A helical protein surface that mixes charged and nonpolar side chains poses a chemical problem: a binder must cover the nonpolar groups without stripping water from charges it cannot pair. Here a nanobody was designed against such a site on a tautomerase family protein from Ramlibacter. Every structure, and every gain, loss or tie described, was computed rather than measured.

Target sequence: MPYVRIELPPVVSKEAAHRIGDAVHEAMVETIAVPPDDKFQLITQHPAGAIVCTPEYLGVKHTERALFIQIFLAPGRTLQQKRALYAMVARDVARAADVSPSDVLISLVETLRENWSFGDGIAHYTL

Starting nanobody: EVQLQASGGGLVQAGGSLRLSCAASGSTSDINSMAWYRQSPGKERELVAKSVFGLTIYADSVKGRFTISNDAAKNTVDLQMNSLKPEDTAVYYCNAKVSKVTARDYDRRHVWGQGTQVTVSS

Modelled complex:
């Protein structure tokens, strides 16, 4: 089960935030085999100055509209799946947020199956 | 609006090959994935192969025999079908999954082309 954090700059509206969440979820369903009903998201709009992003990194230029997406998932997805995920998320989130794809920053955090509890203090993925 | 045009079906003997082609037109920048489905009489439509941002996905029954290729510049998806078996006989449908930003939501839907018959004789 994936868990998603979406960190938005102040210019992104609440309506856009919902579209962004849906865009990320659809990309996960399409590219990394997430079940459609496995939607777990934390979406946060930050005040001005709270998101700090270098203006240029590895040939990519960033603006004040930069946003960050972290996806926590169990291991086992392939590099090809991850590349498709990054490409689809960048395209669709950029459209939903009205930002450049260059301002969509993504990190995956693979977490062993034993490191998940979905409530009640149980390690559900070890059962 | 996205529209799909499929072609390339026909009759072939077992062990033969066919190539199906699907061309997309209209709002093609909204396409997430292009796929081929098939339907045999009395059965539900099933996924054969899908292409999504360079990722290819195949049904187990066609792995190693069928190859999907996507040309984003031409907005086409082709299905090369090799080593055909009588079990591959079906109507084949091209599909695109389309996502579009709306005022309130991230709209998602499937668009279907017309079916093309593939018949594999023994």
């Amino acid at each position: 089960m994936p868990y998603v954090r979406i960190e938005l700059p102040p210019v992104v509206s609440k309506e856009a935030a919902h579209r962004i969440g849906d865009a990320v979820h659809e990309a996960m369903v399409e590219t990394i085999a997430v079940p459609p009903d496995d939607k777990f998201q934390l979406i946060t709009q930050h005040p001005a100055g709270a998101i700090v992003c270098t203006p240029e990194y590895l040939g990519v230029k960033h603006t004040e509209r930069a946003l960050f997406i972290q996806i926590f998932l169990a291991p086992g997805r392939t590099l090809q799946q991850k590349r498709a995920l990054y490409a689809m998320v960048a395209r669709d989130v950029a459209r939903a947020a009205d930002v450049s794809p260059s301002d969509v920053l993504i990190s995956l955090v693979e977490t062993l199956r034993e490191n998940w509890s979905f409530g009640d203090g149980i390690a559900h993925y070890t059962l | 609006e996205v529209q799909l045009q499929a072609s390339g079906g026909g009759l072939v003997q077992a062990g033969g090959s066919l190539r199906l082609s699907c061309a997309a037109s209209g709002s093609t920048s909204d396409i997430n994935s292009m796929a081929w489905y098939r339907q045999s009489p009395g059965k539900e439509r099933e996924l054969v192969a899908k292409s999504v941002f360079g990722l290819t996905i195949y049904a187990d029954s066609v792995k190693g025999r069928f190859t999907i290729s996507n040309d984003a510049a031409k907005n086409t998806v082709d299905l090369q079908m090799n080593s055909l078996k009588p079990e591959d006989t079906a109507v084949y449908y091209c599909n695109a999954k389309v996502s579009k930003v709306t005022a309130r939501d991230y709209d998602r839907r499937h668009v279907w082309g017309q079916g093309t018959q593939v018949t594999v004789s023994s």

Residues are numbered sequentially along each chain, not by an antibody scheme. All mutations were in the binder, and each mutant was built from and compared with the best design so far, initially the starting nanobody.

## Mutant 1: S33K and V52S

With S33K and V52S, the mutant scored far below the starting design. Binder Ser33 had grazed target Glu30, and Val52 had lightly touched target Glu30, Thr31, Ala84 and Met88. No reliable pose emerged, so although lysine might have paired with the glutamate, its contacts remained unknown.

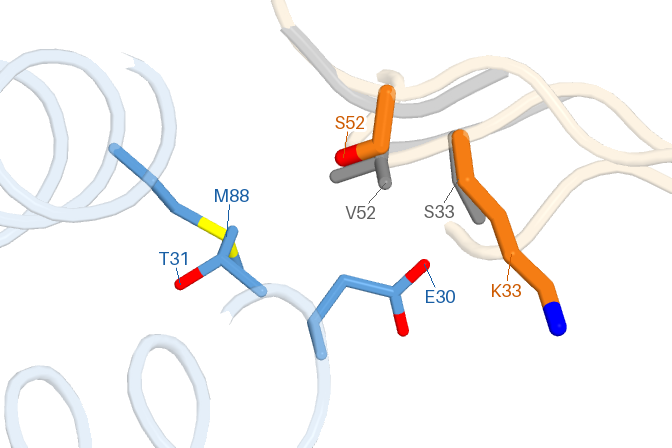
V52S and S33K near target Glu30, Thr31 and Met88, with old side chains gray, new ones orange and target residues blue. Here and below, any dashes link polar atoms that lie close in one sampled model; some don't hold up in repeat predictions, and the text doesn't count them.

## Mutant 2: L55G and T56V

L55G and T56V came out far behind in the prediction. In the binder's CDR2, Leu55 had rested against target Thr31, Gln80, Gln81 and Ala84, while Thr56 only brushed Gln80. The complex could not be modelled with confidence, plausibly because glycine removed the leucine's packing surface.

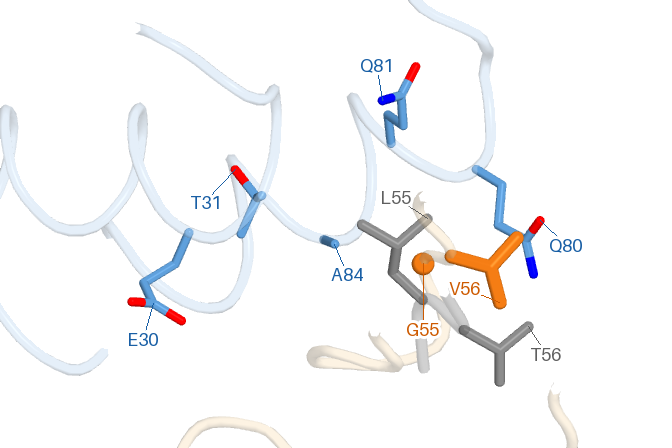
L55G and T56V beside target Thr31, Gln80, Gln81 and Ala84.

## Mutant 3: S29T and I57G

The modelled interface deteriorated with S29T and I57G. Binder Thr29 kept the serine's backbone hydrogen bonds to target Arg91 and Arg95, and Tyr106 gained contact with target Arg19. Gly57 lost only a faint contact with target Glu30, so the contacts hardly explained the decline.

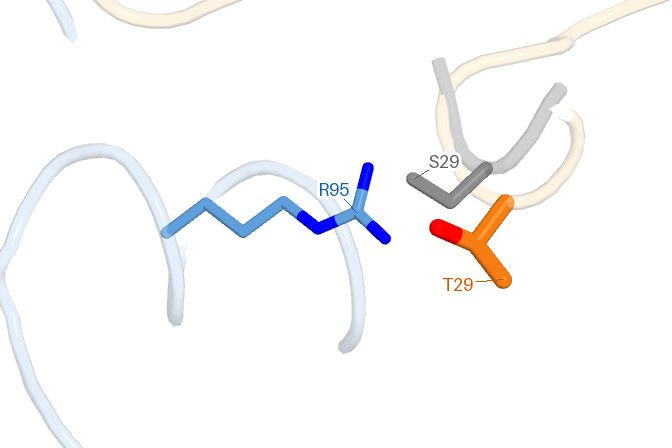
S29T beside target Arg95.

## Mutant 4: L55N and Y106N

Combining L55N with Y106N gave a mutant that scored below the starting design. Binder Asn55 still met target Gln80 and Gln81, but not Thr31 or Ala84. In CDR3, Tyr106 had covered target Asp22, Ala23 and Glu26 and hydrogen-bonded to Asp92, whereas asparagine made no lasting contact. Salt bridges from binder Lys50 to target Glu30 and binder Lys97 to target Glu26 also disappeared. The small amides probably covered too little surface.

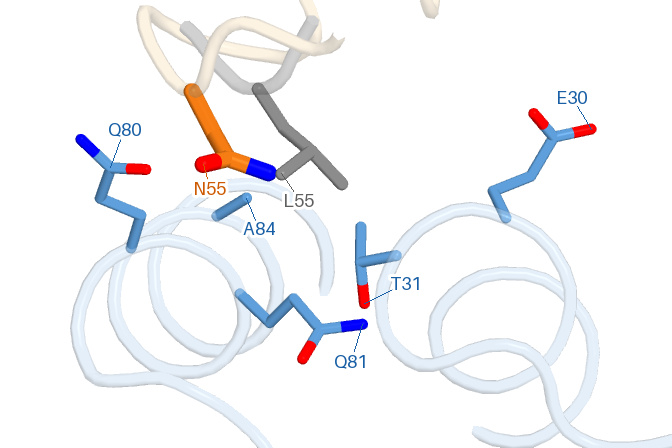
L55N among target Thr31, Gln80, Gln81 and Ala84.

## Mutant 5: S33G, I57L and T102V

S33G, I57L and T102V together fell behind in the prediction. Binder positions 33 and 57 lost their glancing contacts with target Glu30, and position 102 exchanged a light touch on target Arg19 for one on Arg95. Such marginal changes offered no clear explanation.

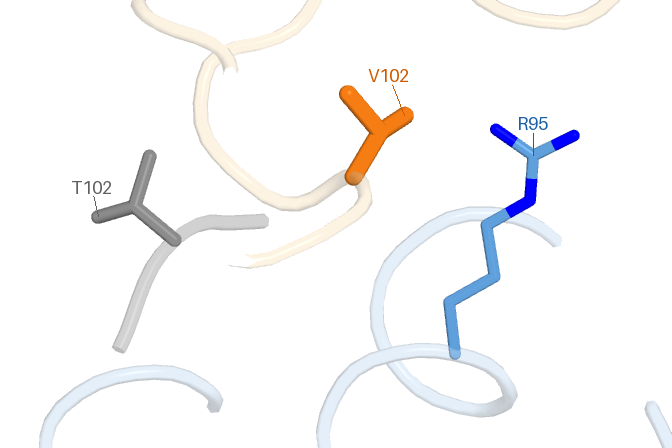
T102V near target Arg95, with the old binder laid onto the new pose.

## Mutant 6: I31Y and F53I

I31Y with F53I scored far below the starting design. The backbone of binder Ile31 had hydrogen-bonded to target Arg91, and Phe53 had lain across target Ala84, Ala87, Met88 and Arg91. The mutant had no dependable pose. Branched isoleucine may have fitted this patch less well than a flat ring, or tyrosine may have disturbed CDR1.

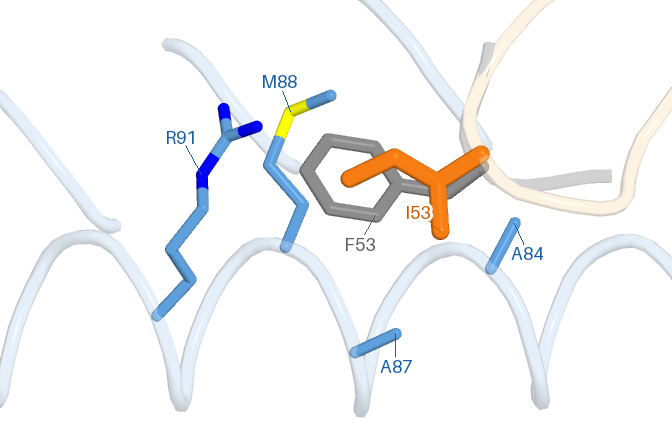
F53I against target Ala84, Ala87, Met88 and Arg91.

## Mutant 7: N32L and R104T

Under N32L and R104T, the modelled interface deteriorated. Binder Leu32 retained the asparagine's contact with target Met88 but could not replace its hydrogen bond to Arg91. Binder Ser29 also lost its bond to that arginine, and Tyr106 its bond to target Asp92. A new backbone hydrogen bond from Thr104 to target Arg19 apparently did not compensate.

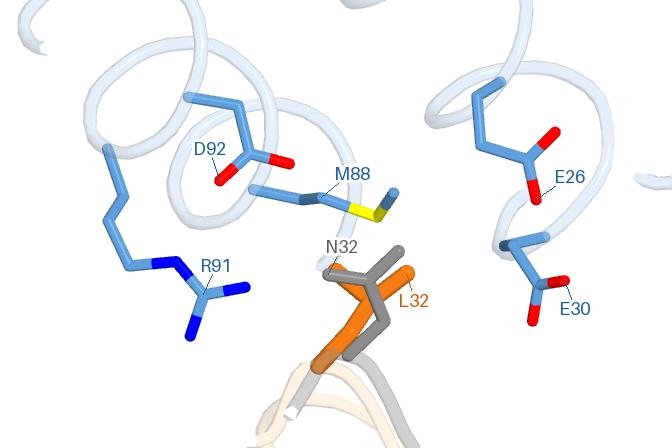
N32L near target Met88, Arg91 and Asp92.

## Mutant 8: L55A and S99R

The mutant carrying L55A and S99R came out far behind in the prediction, and its placement was uncertain. Alanine shortened the binder leucine that had reached target Thr31, Gln80, Gln81 and Ala84, while arginine added bulk where Ser99 had grazed target Glu26. Either could have been responsible.

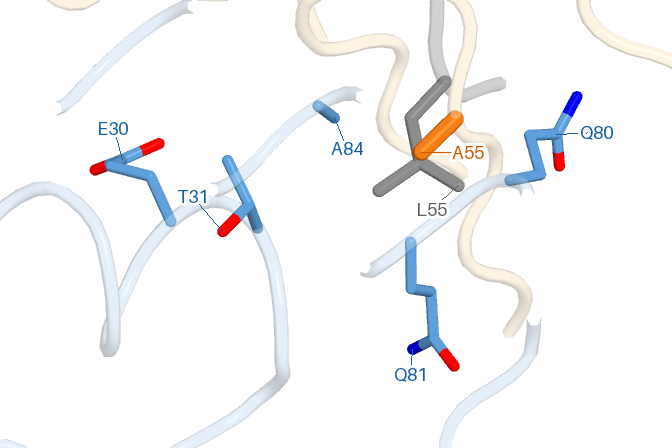
L55A beside target Thr31, Gln80, Gln81 and Ala84.

## Mutant 9: V52L, F53Y and Y106N

V52L, F53Y and Y106N scored below the starting design. Binder Leu52 pressed more fully than valine on target Glu30 and Thr31, and Tyr53 kept the phenylalanine's partners. Asn106, however, met target Arg19 instead of the tyrosine's patch, and binder Ile31 lost its hydrogen bond to target Arg91. As in mutant 4, removing the ring at 106 was a plausible cost.

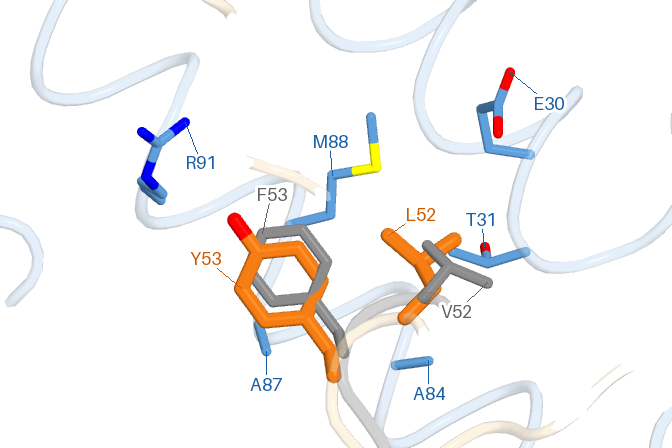
F53Y and V52L near target Glu30, Thr31, Ala84, Ala87, Met88 and Arg91.

## Mutant 10: N32S and Y106F

With N32S and Y106F the modelled interface improved, and both were carried forward. Binder Ser32 gave up packing against target Met88 but, unlike leucine, preserved the hydrogen bond to Arg91. Phe106 still covered target Asp22, Ala23 and Glu26 without bonding to Asp92, suggesting that the ring mattered more than the hydroxyl. Binder Val101 now met target Asp92, and the Arg104 backbone bonded to target Arg19. Neither mutation could be credited alone.

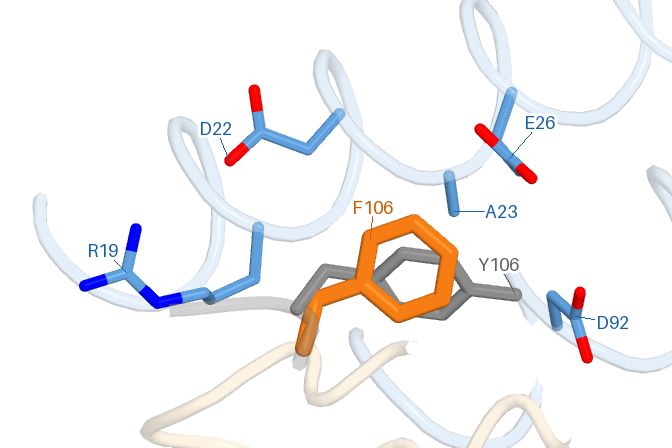
Y106F among target Arg19, Asp22, Ala23, Glu26 and Asp92.

## Mutant 11: K50E, S99P and R108Y

K50E, S99P and R108Y scored far below the best design so far, now mutant 10. Binder Lys50 and Arg108 had formed salt bridges with target Glu30 and Glu26, respectively. No credible pose was found. Reversing one charge and removing the other probably spoiled the match to these acids, though proline could also have strained CDR3.

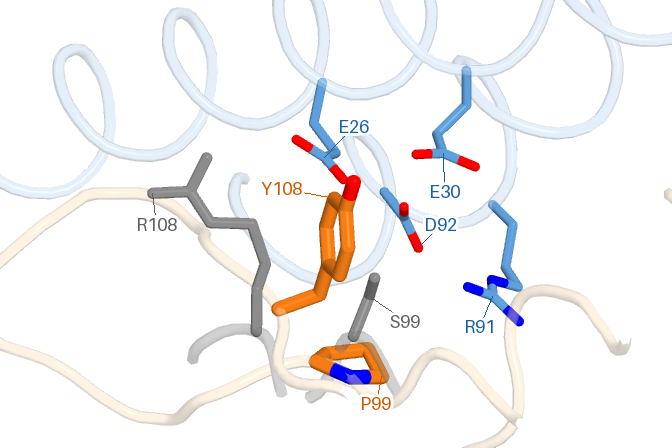
S99P and R108Y near target Glu26, Glu30, Arg91 and Asp92, with the mutant laid onto the earlier design's pose.

## Mutant 12: V52Y and L55Q

V52Y and L55Q finished far behind in the prediction, without a trustworthy pose. Tyrosine may have crowded the space where binder Val52 skimmed target Glu30, Thr31, Ala84 and Met88. Glutamine put a polar tip where binder Leu55 had packed against target Thr31, Gln80 and Gln81.

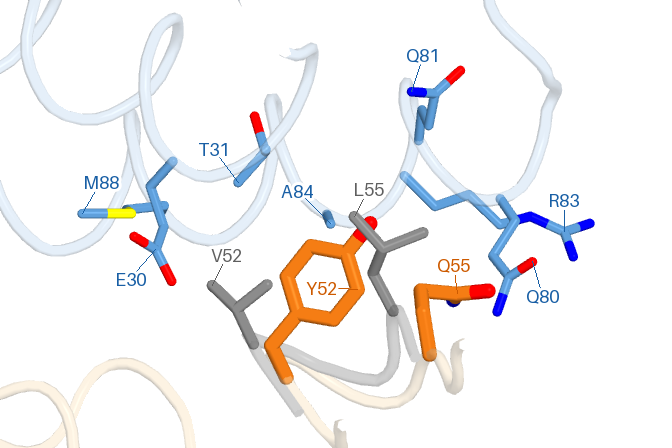
L55Q and V52Y near target Glu30, Thr31, Gln80, Gln81, Ala84 and Met88.

## Mutant 13: D30Y and F53H

The modelled interface deteriorated sharply with D30Y and F53H. Binder Asp30 had formed a salt bridge with target Arg95, whereas tyrosine merely brushed Arg91 and Arg95. His53 kept the phenylalanine's partners, but with a smaller, more polar ring. Both the lost charge pair and weaker nonpolar packing may have contributed.

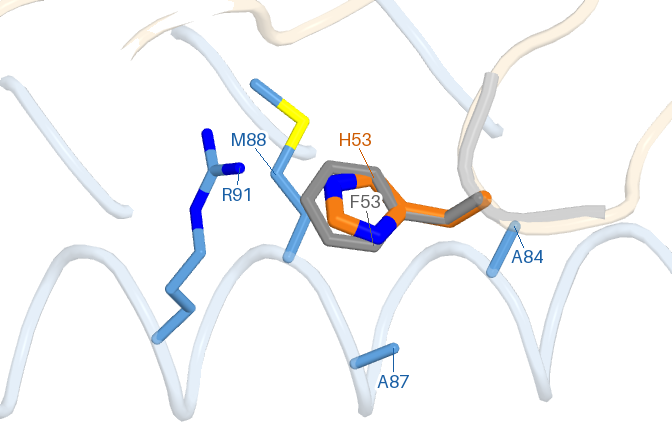
F53H against target Ala84, Ala87, Met88 and Arg91.

## Mutant 14: A103P and R104T

A103P and R104T came out ahead in the prediction and were retained. Binder Pro103 settled against target Ala96, which alanine had only grazed, and may have stiffened CDR3. Thr104 lost the backbone hydrogen bond to target Arg19 but removed a positive charge near it. Since R104T also appeared in the lower-scoring mutant 7, it did not guarantee a gain.

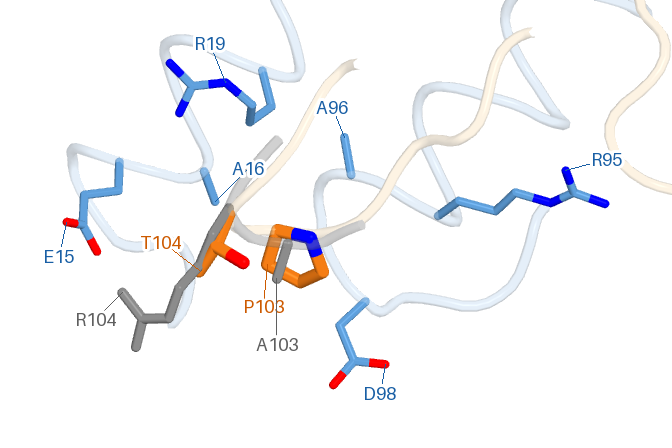
A103P and R104T near target Glu15, Ala16, Arg19, Arg95 and Ala96.

## Mutant 15: S99T and H110D

S99T with H110D scored about level with mutant 14, which remained the best design so far. Binder Thr99, like serine, touched the target only lightly, and position 110 made no steady contact in either form. Binder Ser32 gained packing against target Met88, perhaps offsetting the loss of Lys97's salt bridge to target Glu26 and Phe106's contact with target Ala23.

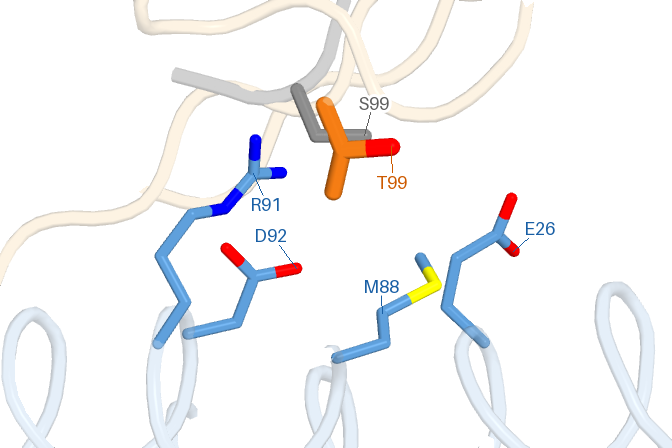
S99T near target Glu26, Met88, Arg91 and Asp92.

## Mutant 16: D30N and F53W

D30N and F53W put the mutant far behind in the prediction. Binder Asn30 reduced the salt bridge with target Arg95 to a hydrogen bond. Trp53 occupied the phenylalanine's patch, while binder Ser32 lost its bond to target Arg91. As in mutant 13, the effect of losing the charge could not be separated from that of changing the ring.

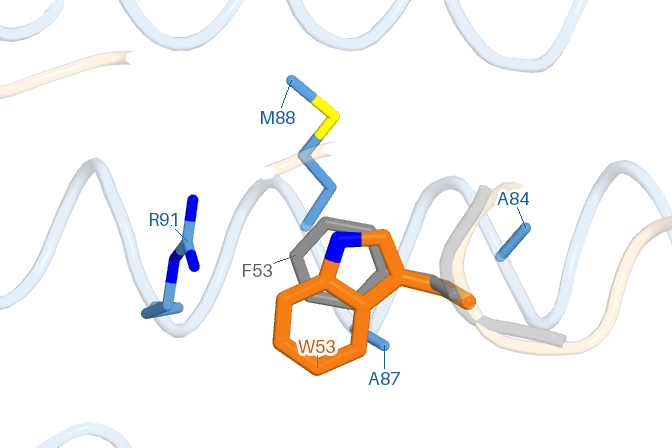
F53W against target Ala84, Ala87, Met88 and Arg91.

## Mutant 17: I31S and I57L

With I31S and I57L, the modelled interface deteriorated. Binder Ser31 kept the backbone hydrogen bond to target Arg91, but neighbouring Ser32 lost its own while gaining contact with target Met88. Binder Val101 left target Arg95, and Leu57 no longer grazed target Glu30. The isoleucine at 31 may have helped to shape CDR1.

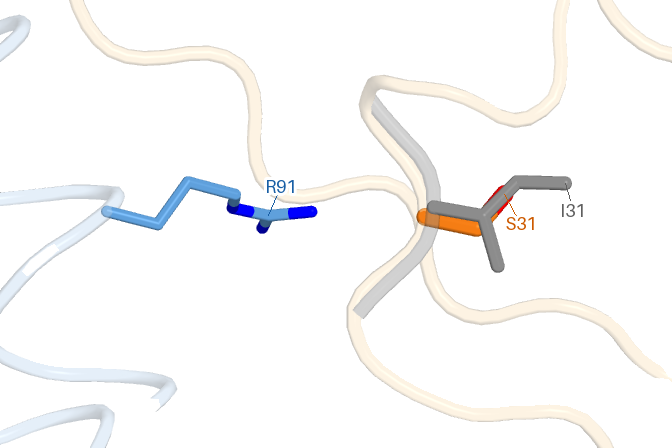
I31S beside target Arg91.

## Mutant 18: S99D, K100R and D107T

S99D, K100R and D107T scored above mutant 14 and were kept. The contacts did not readily explain this: binder Asp99 lay near the like charges of target Glu26 and Asp92, positions 100 and 107 had no steady target contact before or after, and Lys97 lost its salt bridge to target Glu30. New packing of binder Ser32 on target Met88 and Thr104 on target Glu15 may have reflected a favourable loop adjustment.

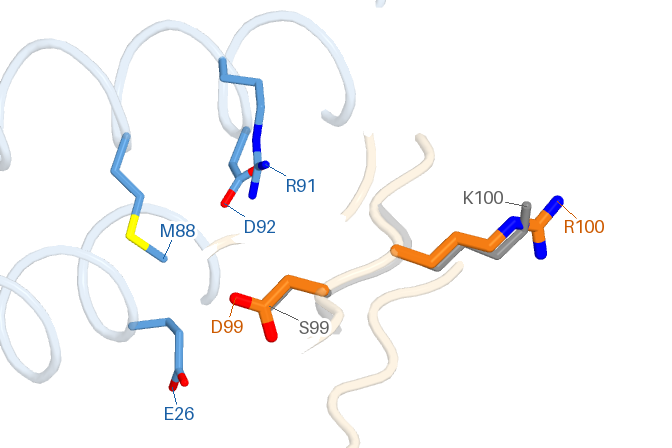
S99D and K100R near target Glu26, Met88, Arg91 and Asp92.

## The final design and the target's preferences

Mutant 18 was the best overall, scoring far above the starting nanobody with a confidently predicted interface. It carried N32S, S99D, K100R, A103P, R104T, Y106F and D107T.

Final sequence: EVQLQASGGGLVQAGGSLRLSCAASGSTSDISSMAWYRQSPGKERELVAKSVFGLTIYADSVKGRFTISNDAAKNTVDLQMNSLKPEDTAVYYCNAKVDRVTPTDFTRRHVWGQGTQVTVSS

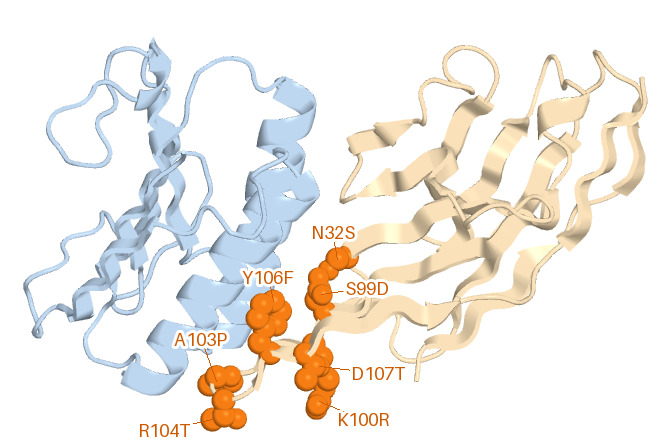
The final complex, with the target pale blue, the binder pale orange and side chains that differ from the start as orange spheres.

Because mutations always came in combination, preferences at single positions remained inferences. The predictions favoured nonpolar binder side chains on the helical faces: Phe53 over target Ala84, Ala87, Met88 and Arg91; Leu55 against target Thr31, Gln80 and Gln81; and an aromatic ring at 106 over target Asp22, Ala23 and Glu26. Binder Val101 and Pro103 extended this cover to target Ala96.

Around these, the predictions favoured complementary charges, with binder Asp30 facing target Arg95, Lys50 facing Glu30, and Lys97 and Arg108 facing Glu26. Target Arg91 was best served by hydrogen bonds from the CDR1 backbone and a small polar side chain at binder position 32. They argued against shortening Leu55 or making it polar, replacing Phe53 even with another ring, stripping the ring from position 106, and removing or reversing the charges at binder positions 30, 50 and 108.